Scientist: The target is a tetratricopeptide repeat protein from Vibrio.

Target sequence: DNIGSLQELGTLYTKRGEKDVGKSYYIRALNADQIRMKGNPNITNDNITAESVATYRYDDKSPVAAYSGLGVLYDVRGDHGVAQALIRKGLDIDPRNVNALVSLGYSYYMEKEYSKAAHFTQAALSIKPSDERAINNLGLIALAKDQPRQALSIFSRHMTEPEALNNVGYFLILQGKPDEAIPYLQQAIDKNPAYYELANKNLERALSIVRERQDTSKVLLQ

Starting minibinder sequence: MTESQRELLRRAARFFLSIGDDDREFIDQLANGDESFLDDPEEQRKFFAYLNFFGDEDELEFFR

In silico complex, binder last:
């Protein structure tokens, strides 16, 4: 199966970190599928738009992972509209594809479209309730909506309480809220039965950012 | 840090920092837990987009 093999190579090389090679294989898979579907096999990295993706022919044998994987590569380069069009085409082919639902939800999260992000992330969870990516993403969405207790509850479904507290703190730092992270990280340290190296590193990171912001404020007020 | 976590950091360095196999010393330093490339919020968001599709579930334990 030439299309299936091209799709698998795209995922293999992208997973290895070789994004340009992986992208090339994904595009080759899409073009091979357009030949099979009697569409237009002229897809290149330079001519993919939301409008062109809408014209791509497909059926239930079309390469879902090529669409979804290529879409993630467009998200990484900041091209979220194209990314969403590609991932949605994958969902048109397989509406119950958990990877595609998770990726689409995260694409909306990247654009701060939190209601849409939650919708697709929850759809993934309705199919696979144990999907750790979807659980983590739902927690991230809750934190972005200033709902840290809900995020803690979500994370606790698949990790210990100290780990969930650390995870909340870690993601609060990543969302630019290191001051809010500190009490969660301290609780993680206090509640872990042994020295919690990662939580201590995260606490020092949060404290460093807060100190740095205070120093910058002093300079600006001079 | 586990060997799986080190391999994840090597993959991330190749993907996001465009560091080739010939920069082995730098990749090995990242594999020993230097996450400074994640200090940039934009790179963080791209990294998690990558993990959500291309990462294995046990690789999510890296952050807890």
């Amino acid at each position: 199966d030439n299309i299936g093999s091209l799709q698998e190579l795209g995922t293999l090389y992208t997973k290895r970190g070789e994004k340009d090679v992986g992208k090339s294989y994904y595009i080759r898979a899409l073009n091979a599928d357009q030949i099979r579907m009697k569409g237009n096999p002229n897809i290149t990295n330079d001519n993919i738009t939301a409008e062109s993706v809408a014209t791509y022919r497909y059926d239930d044998k079309s390469p879902v992972a090529a669409y979804s994987g290529l879409g993630v590569l467009y998200d990484v380069r900041g091209d979220h509209g194209v990314a969403q069009a590609l991932i949605r085409k994958g969902l048109d082919i397989d509406p119950r594809n958990v990877n595609a639902l998770v990726s689409l939800g995260y694409s909306y999260y990247m654009e701060k479209e939190y209601s849409k992000a939650a919708h697709f992330t929850q759809a993934a969870l309705s199919i696979k309730p144990s999907d750790e990516r979807a659980i983590n993403n739902l927690g991230l969405i809750a934190l972005a909506k200033d709902q840290p207790r809900q995020a803690l509850s979500i994370f606790s479904r698949h990790m210990t309480e100290p780990e969930a507290l650390n995870n909340v703190g870690y993601f609060l730092i990543l969302q630019g809220k290191p001051d809010e992270a500190i009490p969660y990280l301290q609780q993680a340290i206090d509640k872990n039965p042994a020295y919690y190296e990662l939580a201590n590193k995260n606490l020092e990171r949060a404290l460093s950012i807060v100190r740095e912001r205070q120093d910058t404020s002093k300079v600006l007020l001079q | 840090m586990t060997e799986s976590q080190r391999e994840l950091l090597r993959r991330a360095a190749r993907f996001f920092l465009s560091i080739g196999d010939d920069d082995r010393e730098f990749i090995d330093q990242l594999a020993n837990g230097d996450e400074s490339f994640l200090d940039d919020p934009e790179e963080q968001r791209k990294f998690f987009a990558y993990l959500n599709f291309f990462g294995d579930e046990d690789e999510l334990e890296f952050f807890r």

Colleague: All structures here are modeled, and the effects on binding are estimates that no experiment has tested.

Scientist: Should the pair F54H and F63Y be avoided?

Colleague: Yes, predicted binding drops, so the starting design remains the running best. Binder F54, in helix 4, nestles among target T11, T14, K15, Y26 and V72, while binder F63, in a loop, rests against target Y170. Both replacements are more polar, which may weaken that packing, but the mutant cannot be placed reliably and neither mutation can be blamed alone.

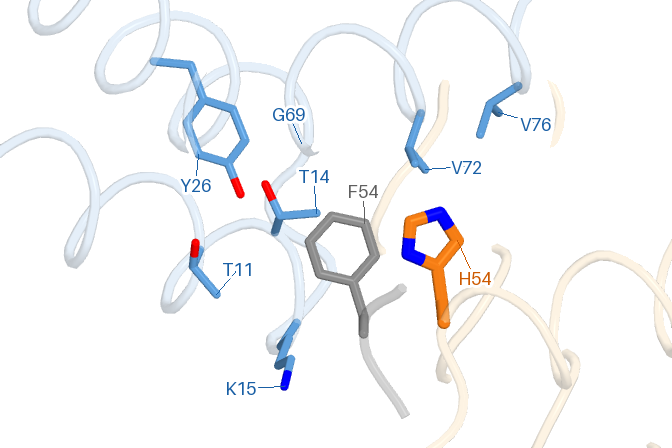
F54H, with the old side chain gray, the new one orange and target residues blue, including T14, K15, Y26 and V72. The close-ups each come from a single predicted structure, whose polar contacts are dashed; the discussion ignores those that don't recur across predictions.

Scientist: How does the E35Y mutant bind compared with the running best?

Colleague: It is predicted to bind more weakly and is dropped. Binder E35, in helix 3, has no consistent target partner, and the tyrosine's placement is uncertain, so the contacts don't explain the loss.

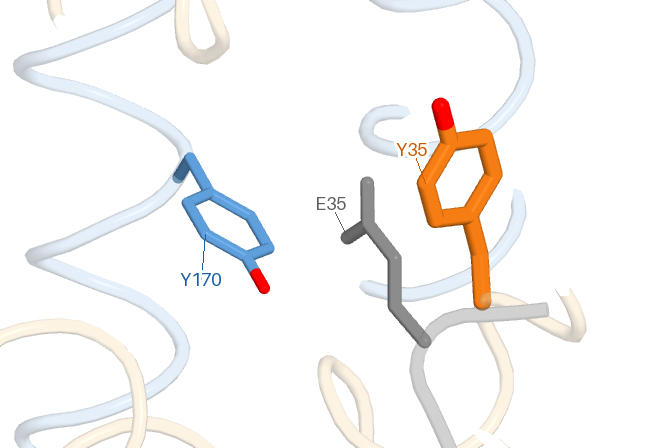
E35Y, shown with target Y170.

Scientist: Up, down, or flat: binding after L51I with F63Y?

Colleague: Down, by prediction, so neither is kept. Binder L51, in helix 4, only grazes target R133, and binder F63 leans on target Y170. No dependable model of the mutant complex emerges. F63Y has now appeared in two losing pairs, but its own effect is unresolved.

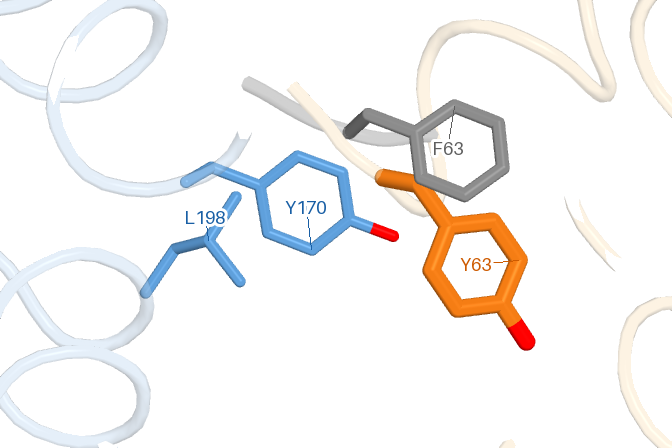
F63Y, shown with target Y170 and L198.

Scientist: I would like to know how D39F compares with the running best in affinity.

Colleague: It outperforms it in the predictions and becomes the running best. Binder D39, in helix 3, formed a salt bridge with target R205. The phenylalanine instead lies against target I173, L174, R205 and I209. Covering this largely hydrophobic patch is probably worth more than the charge pair.

Elsewhere, binder S18 gains hydrogen bonds to the target backbone at G17 and K19, and binder A49 meets target M110. Binder K46, F53 and F63 lose touch with target V76, N99 and Y170, respectively.

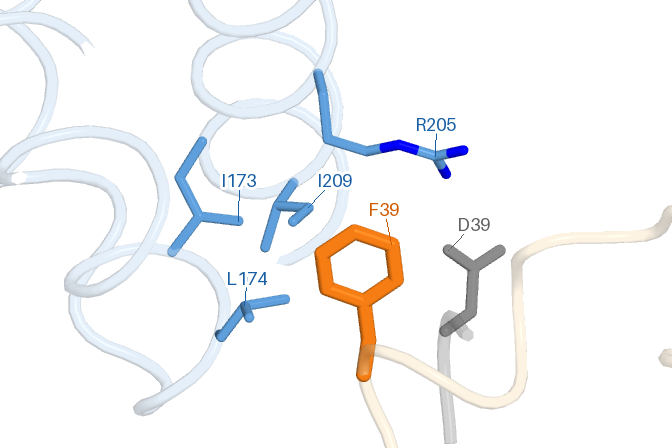
D39F, shown with target I173, L174, R205 and I209.

Scientist: In what direction, if any, would R14Y move binding?

Colleague: Downward, as computed, so the arginine stays. Binder R14, in helix 1, just brushes target R16 and G17. With so little contact before and no trustworthy geometry after, the cause is unclear.

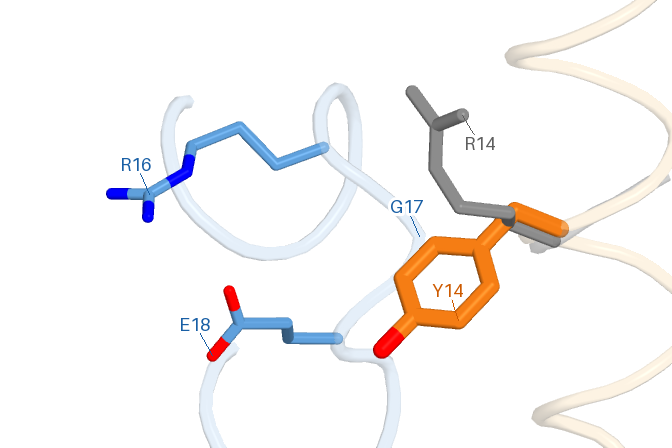
R14Y, shown with target R16, G17 and E18.

Scientist: Should E35R be avoided?

Colleague: Yes, binding is expected to drop, and we keep the glutamate. Binder E35 now sits at the fringe of target K201 and R205. An arginine might be repelled by them, though its position is uncertain and repulsion would not explain the tyrosine result.

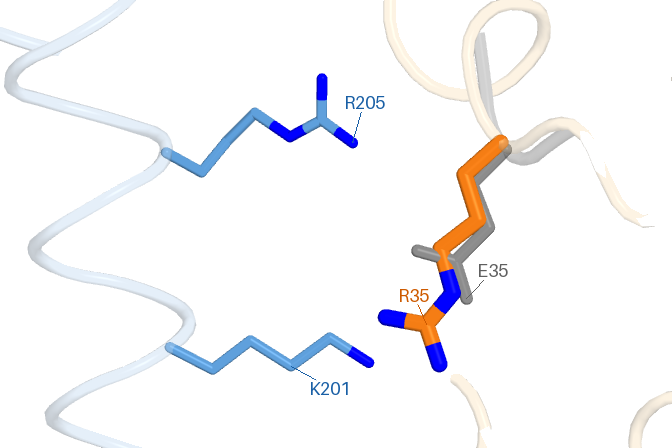
E35R laid onto the earlier design's pose, with target K201 and R205.

Scientist: Describe how F54L binds compared with the running best.

Colleague: It is predicted to bind far more weakly and is discarded. Binder F54 fits against target T11, T14, K15, V72 and L73, whereas the mutant finds no convincing fit. Leucine is hydrophobic too, so I infer that the site needs the broad, nonpolar ring. That also fits the earlier loss involving histidine.

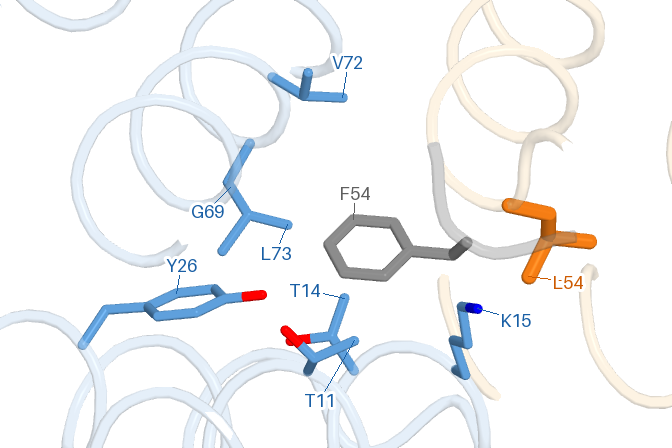
F54L, shown with target residues including T11, T14, K15, V72 and L73.

Scientist: Is binding up, down, or flat after N52H?

Colleague: Far down in the predictions, so the asparagine stays. Binder N52, in helix 4, has a backbone hydrogen bond with target R133. Histidine could in principle keep that bond, and the mutant has no reliable placement to explain so large a fall.

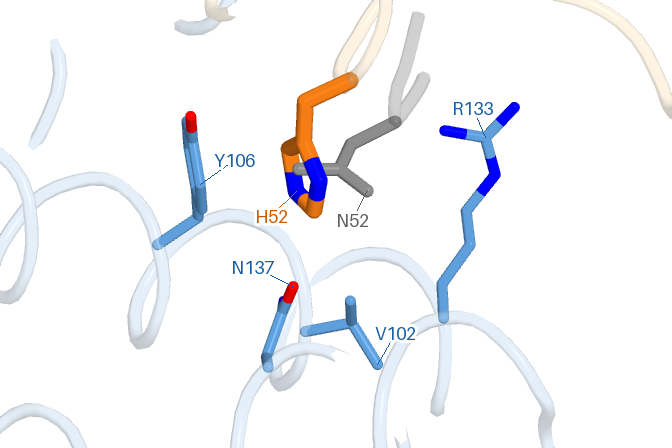
N52H, shown with target V102, Y106, R133 and N137.

Scientist: How does the affinity of E35D compare with the running best?

Colleague: Its computed affinity falls short, so it is set aside. Aspartate keeps the negative charge near target K201 and R205 but has less reach, and where it settles is unclear. Since tyrosine, arginine and aspartate all lose, glutamate's length and charge may both matter.

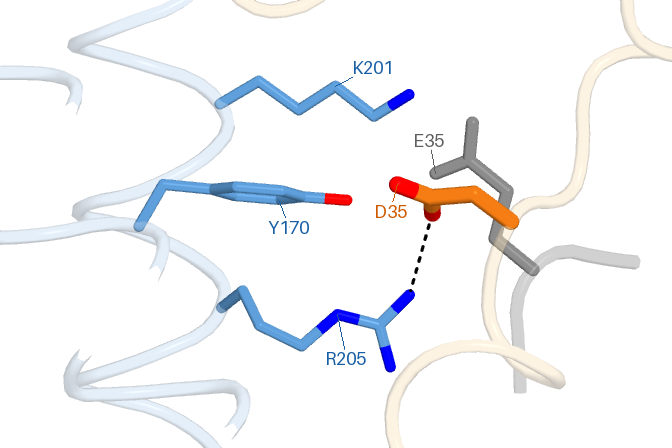
E35D, shown with target Y170, K201 and R205.

Scientist: Which way, if any, would D56Y with F63L move binding?

Colleague: Downward, by prediction, and neither is carried forward. Both are binder loop residues: D56 forms a salt bridge with target K15, and F63 now lies against target N136 and F171. Losing either the charge or the ring could be costly, but the mutant's arrangement is uncertain and the effects can't be separated.

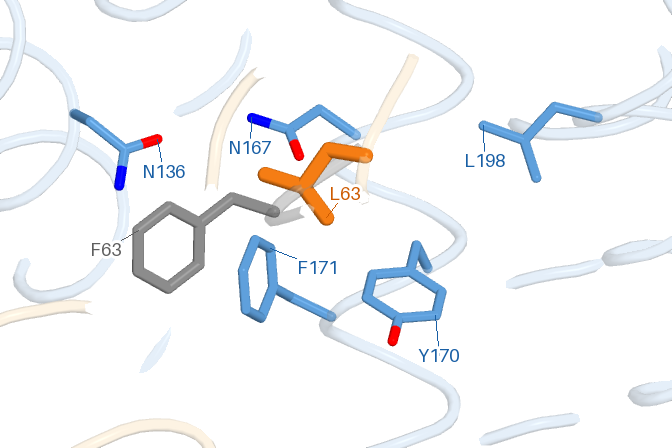
F63L, shown with target N136, N167, Y170, F171 and L198.

Scientist: Should L38I be avoided?

Colleague: Yes, modeled binding drops, so the leucine stays. Binder L38, in helix 3, makes only glancing contact with target Y170 and L174. With isoleucine, the position gains a backbone hydrogen bond with target R205, and binder F63 regains target Y170. However, binder F39 comes away from target I173 and L174, and binder E61 approaches the like-charged target E132. Those costs may outweigh the gains.

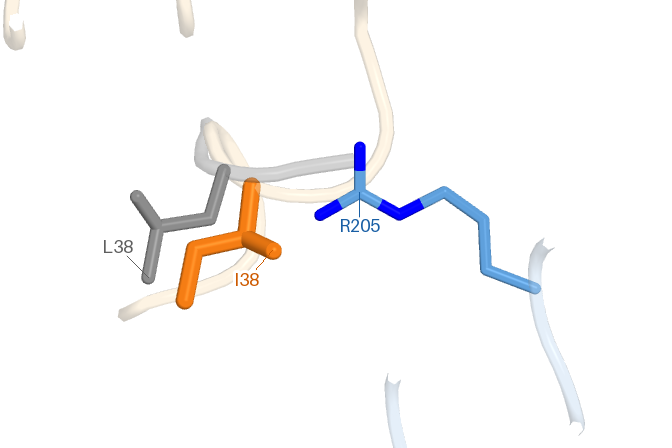
L38I, with the old binder laid onto the new pose and target R205 drawn.

Scientist: Describe the binding of F63H relative to the running best.

Colleague: It is predicted to be weaker, so the mutation is rejected. The phenylalanine contacts target N136 and F171, while the histidine can't be located with confidence. This single mutation shows that binder position 63 matters in itself. A preference for a nonpolar aromatic ring would also fit the pairs containing tyrosine and leucine.

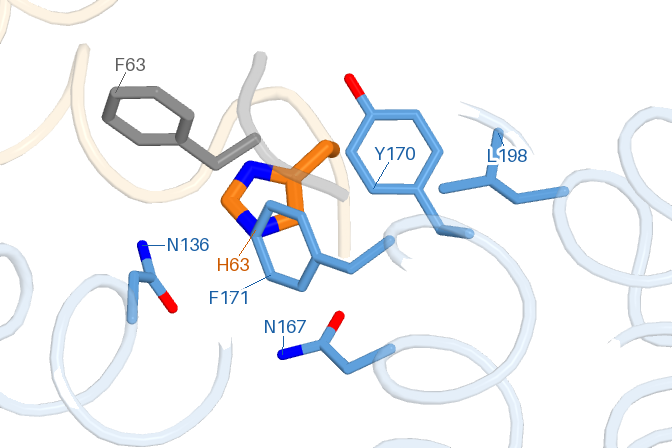
F63H, shown with target N136, N167, Y170, F171 and L198.

Scientist: Up, down, or flat: binding after N52A?

Colleague: Sharply down, as computed, leaving the running best unchanged. The mutant yields no credible complex, and the backbone bond with target R133 doesn't explain why. Since both a larger and a smaller residue do badly, asparagine's size and polar amide probably matter. In the starting design it also hydrogen-bonds to target N137.

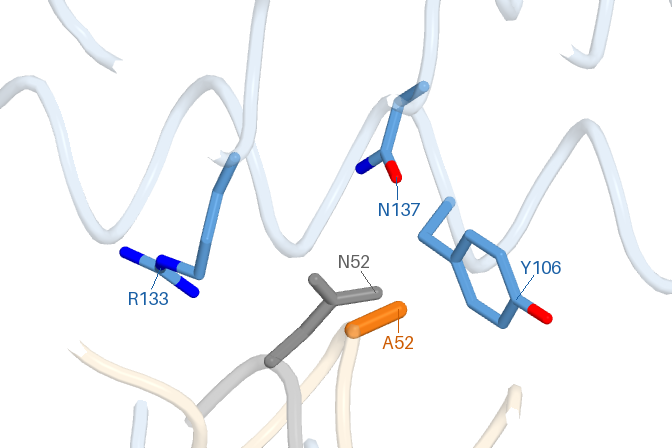
N52A, shown with target Y106, R133 and N137.

Scientist: I would like to know how F48H compares with the running best in affinity.

Colleague: Its predicted affinity is higher, so F48H joins D39F in the running best. Binder F48, in helix 4, sat against target Y106 and L174. The histidine sits against target F171 and L174, and the binder shifts on the target.

Binder E35 gains a salt bridge with target R205, which binder L38 now also contacts. Binder F15 trades target T14 and L73 for G17, and binder F39 loses target I173. The benefit may come from this repositioning as much as from the smaller, more polar ring's own contacts.

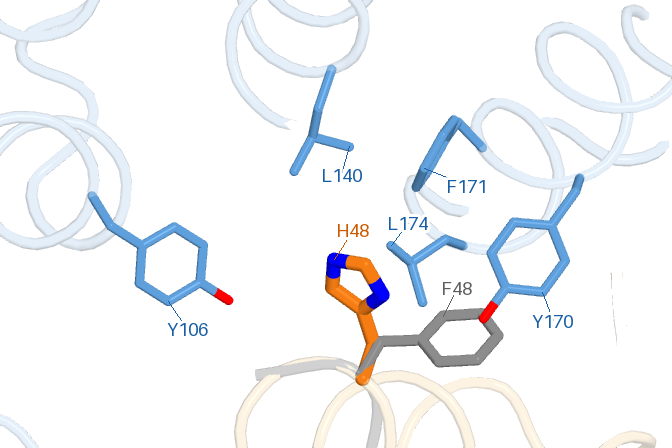
F48H, with the old binder laid onto the new pose and target Y106, L140, Y170, F171 and L174 drawn.

Scientist: In what direction, if any, would A49S with F53W move binding?

Colleague: Upward, by prediction, and both helix 4 mutations enter the running best. Binder A49 hardly reached target Y106, whereas serine, with its added hydroxyl, hydrogen-bonds to it. Binder W53 keeps the phenylalanine's contacts with target V72, V76, Y106 and M110, but not D75. A larger ring plausibly suits that mostly hydrophobic surface, though either mutation or both could supply the gain.

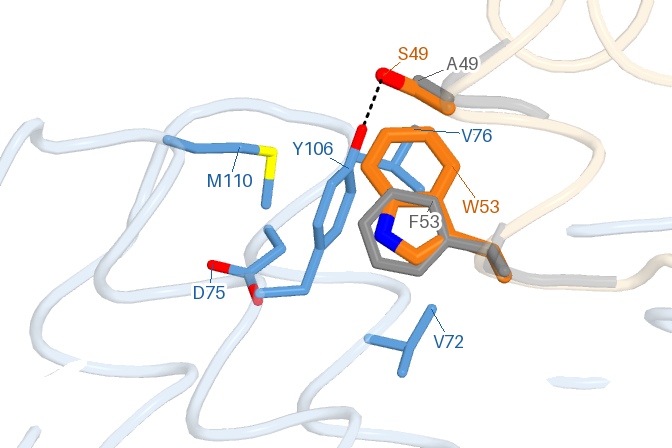
F53W and A49S, shown with target V72, D75, V76, Y106 and M110.

Scientist: Should W53V be avoided?

Colleague: Yes, predicted binding drops steeply, so the tryptophan stays. The mutant has no well-defined position on the target. Valine is probably too small to span target V72, V76, Y106 and M110 as both aromatic residues do.

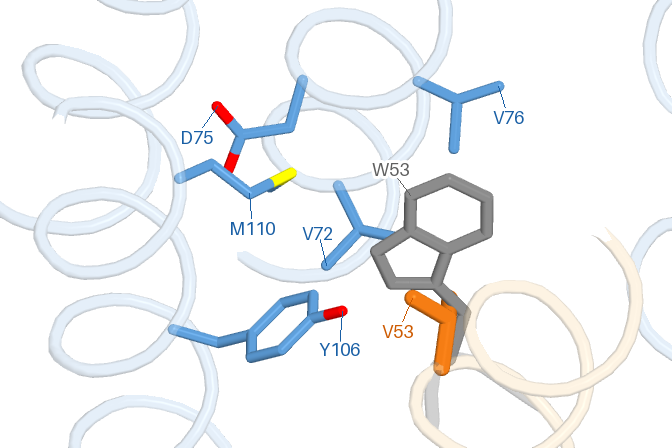
W53V, shown with target V72, D75, V76, Y106 and M110.

Scientist: Which design is best overall?

Colleague: The one carrying D39F, F48H, A49S and F53W, which is predicted to bind far better than the start.

Its sequence is: MTESQRELLRRAARFFLSIGDDDREFIDQLANGDESFLFDPEEQRKFHSYLNWFGDEDELEFFR

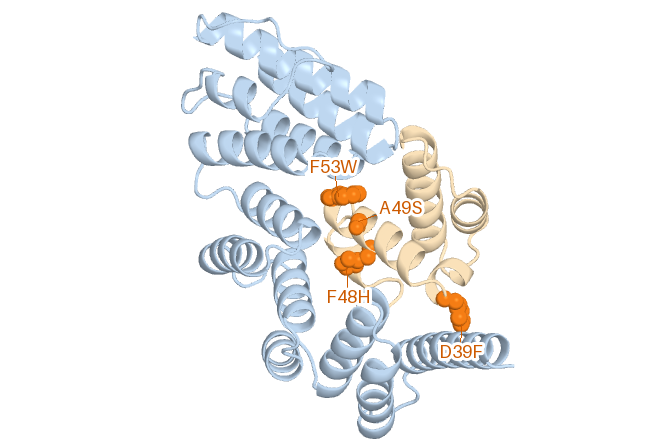
The whole final complex, with the target pale blue, the binder pale orange and side chains that differ from the start as orange spheres.

Scientist: What does this target want from a binder?

Colleague: The predictions favor an interface built on binder helix 4: a large aromatic at 53 across target V72, V76, Y106 and M110, phenylalanine at 54 against target T14 and V72, and asparagine at 52 bonding with target R133 and N137. They also favor histidine at 48 beside target F171 and L174 and, at least alongside binder W53, serine at 49 bonding with target Y106.

In binder helix 3, they favor phenylalanine at 39, which ends up against target E204, R205 and S208, with leucine at 38 and glutamate at 35 engaging that same arginine. Binder R14 and F63 are best retained, as perhaps is D56 opposite target K15, although it is changed only in a pair.

They argue most strongly against smaller aliphatic residues at binder positions 53 and 54 and against replacing binder N52. Even conservative mutations such as E35D and L38I carry a predicted cost.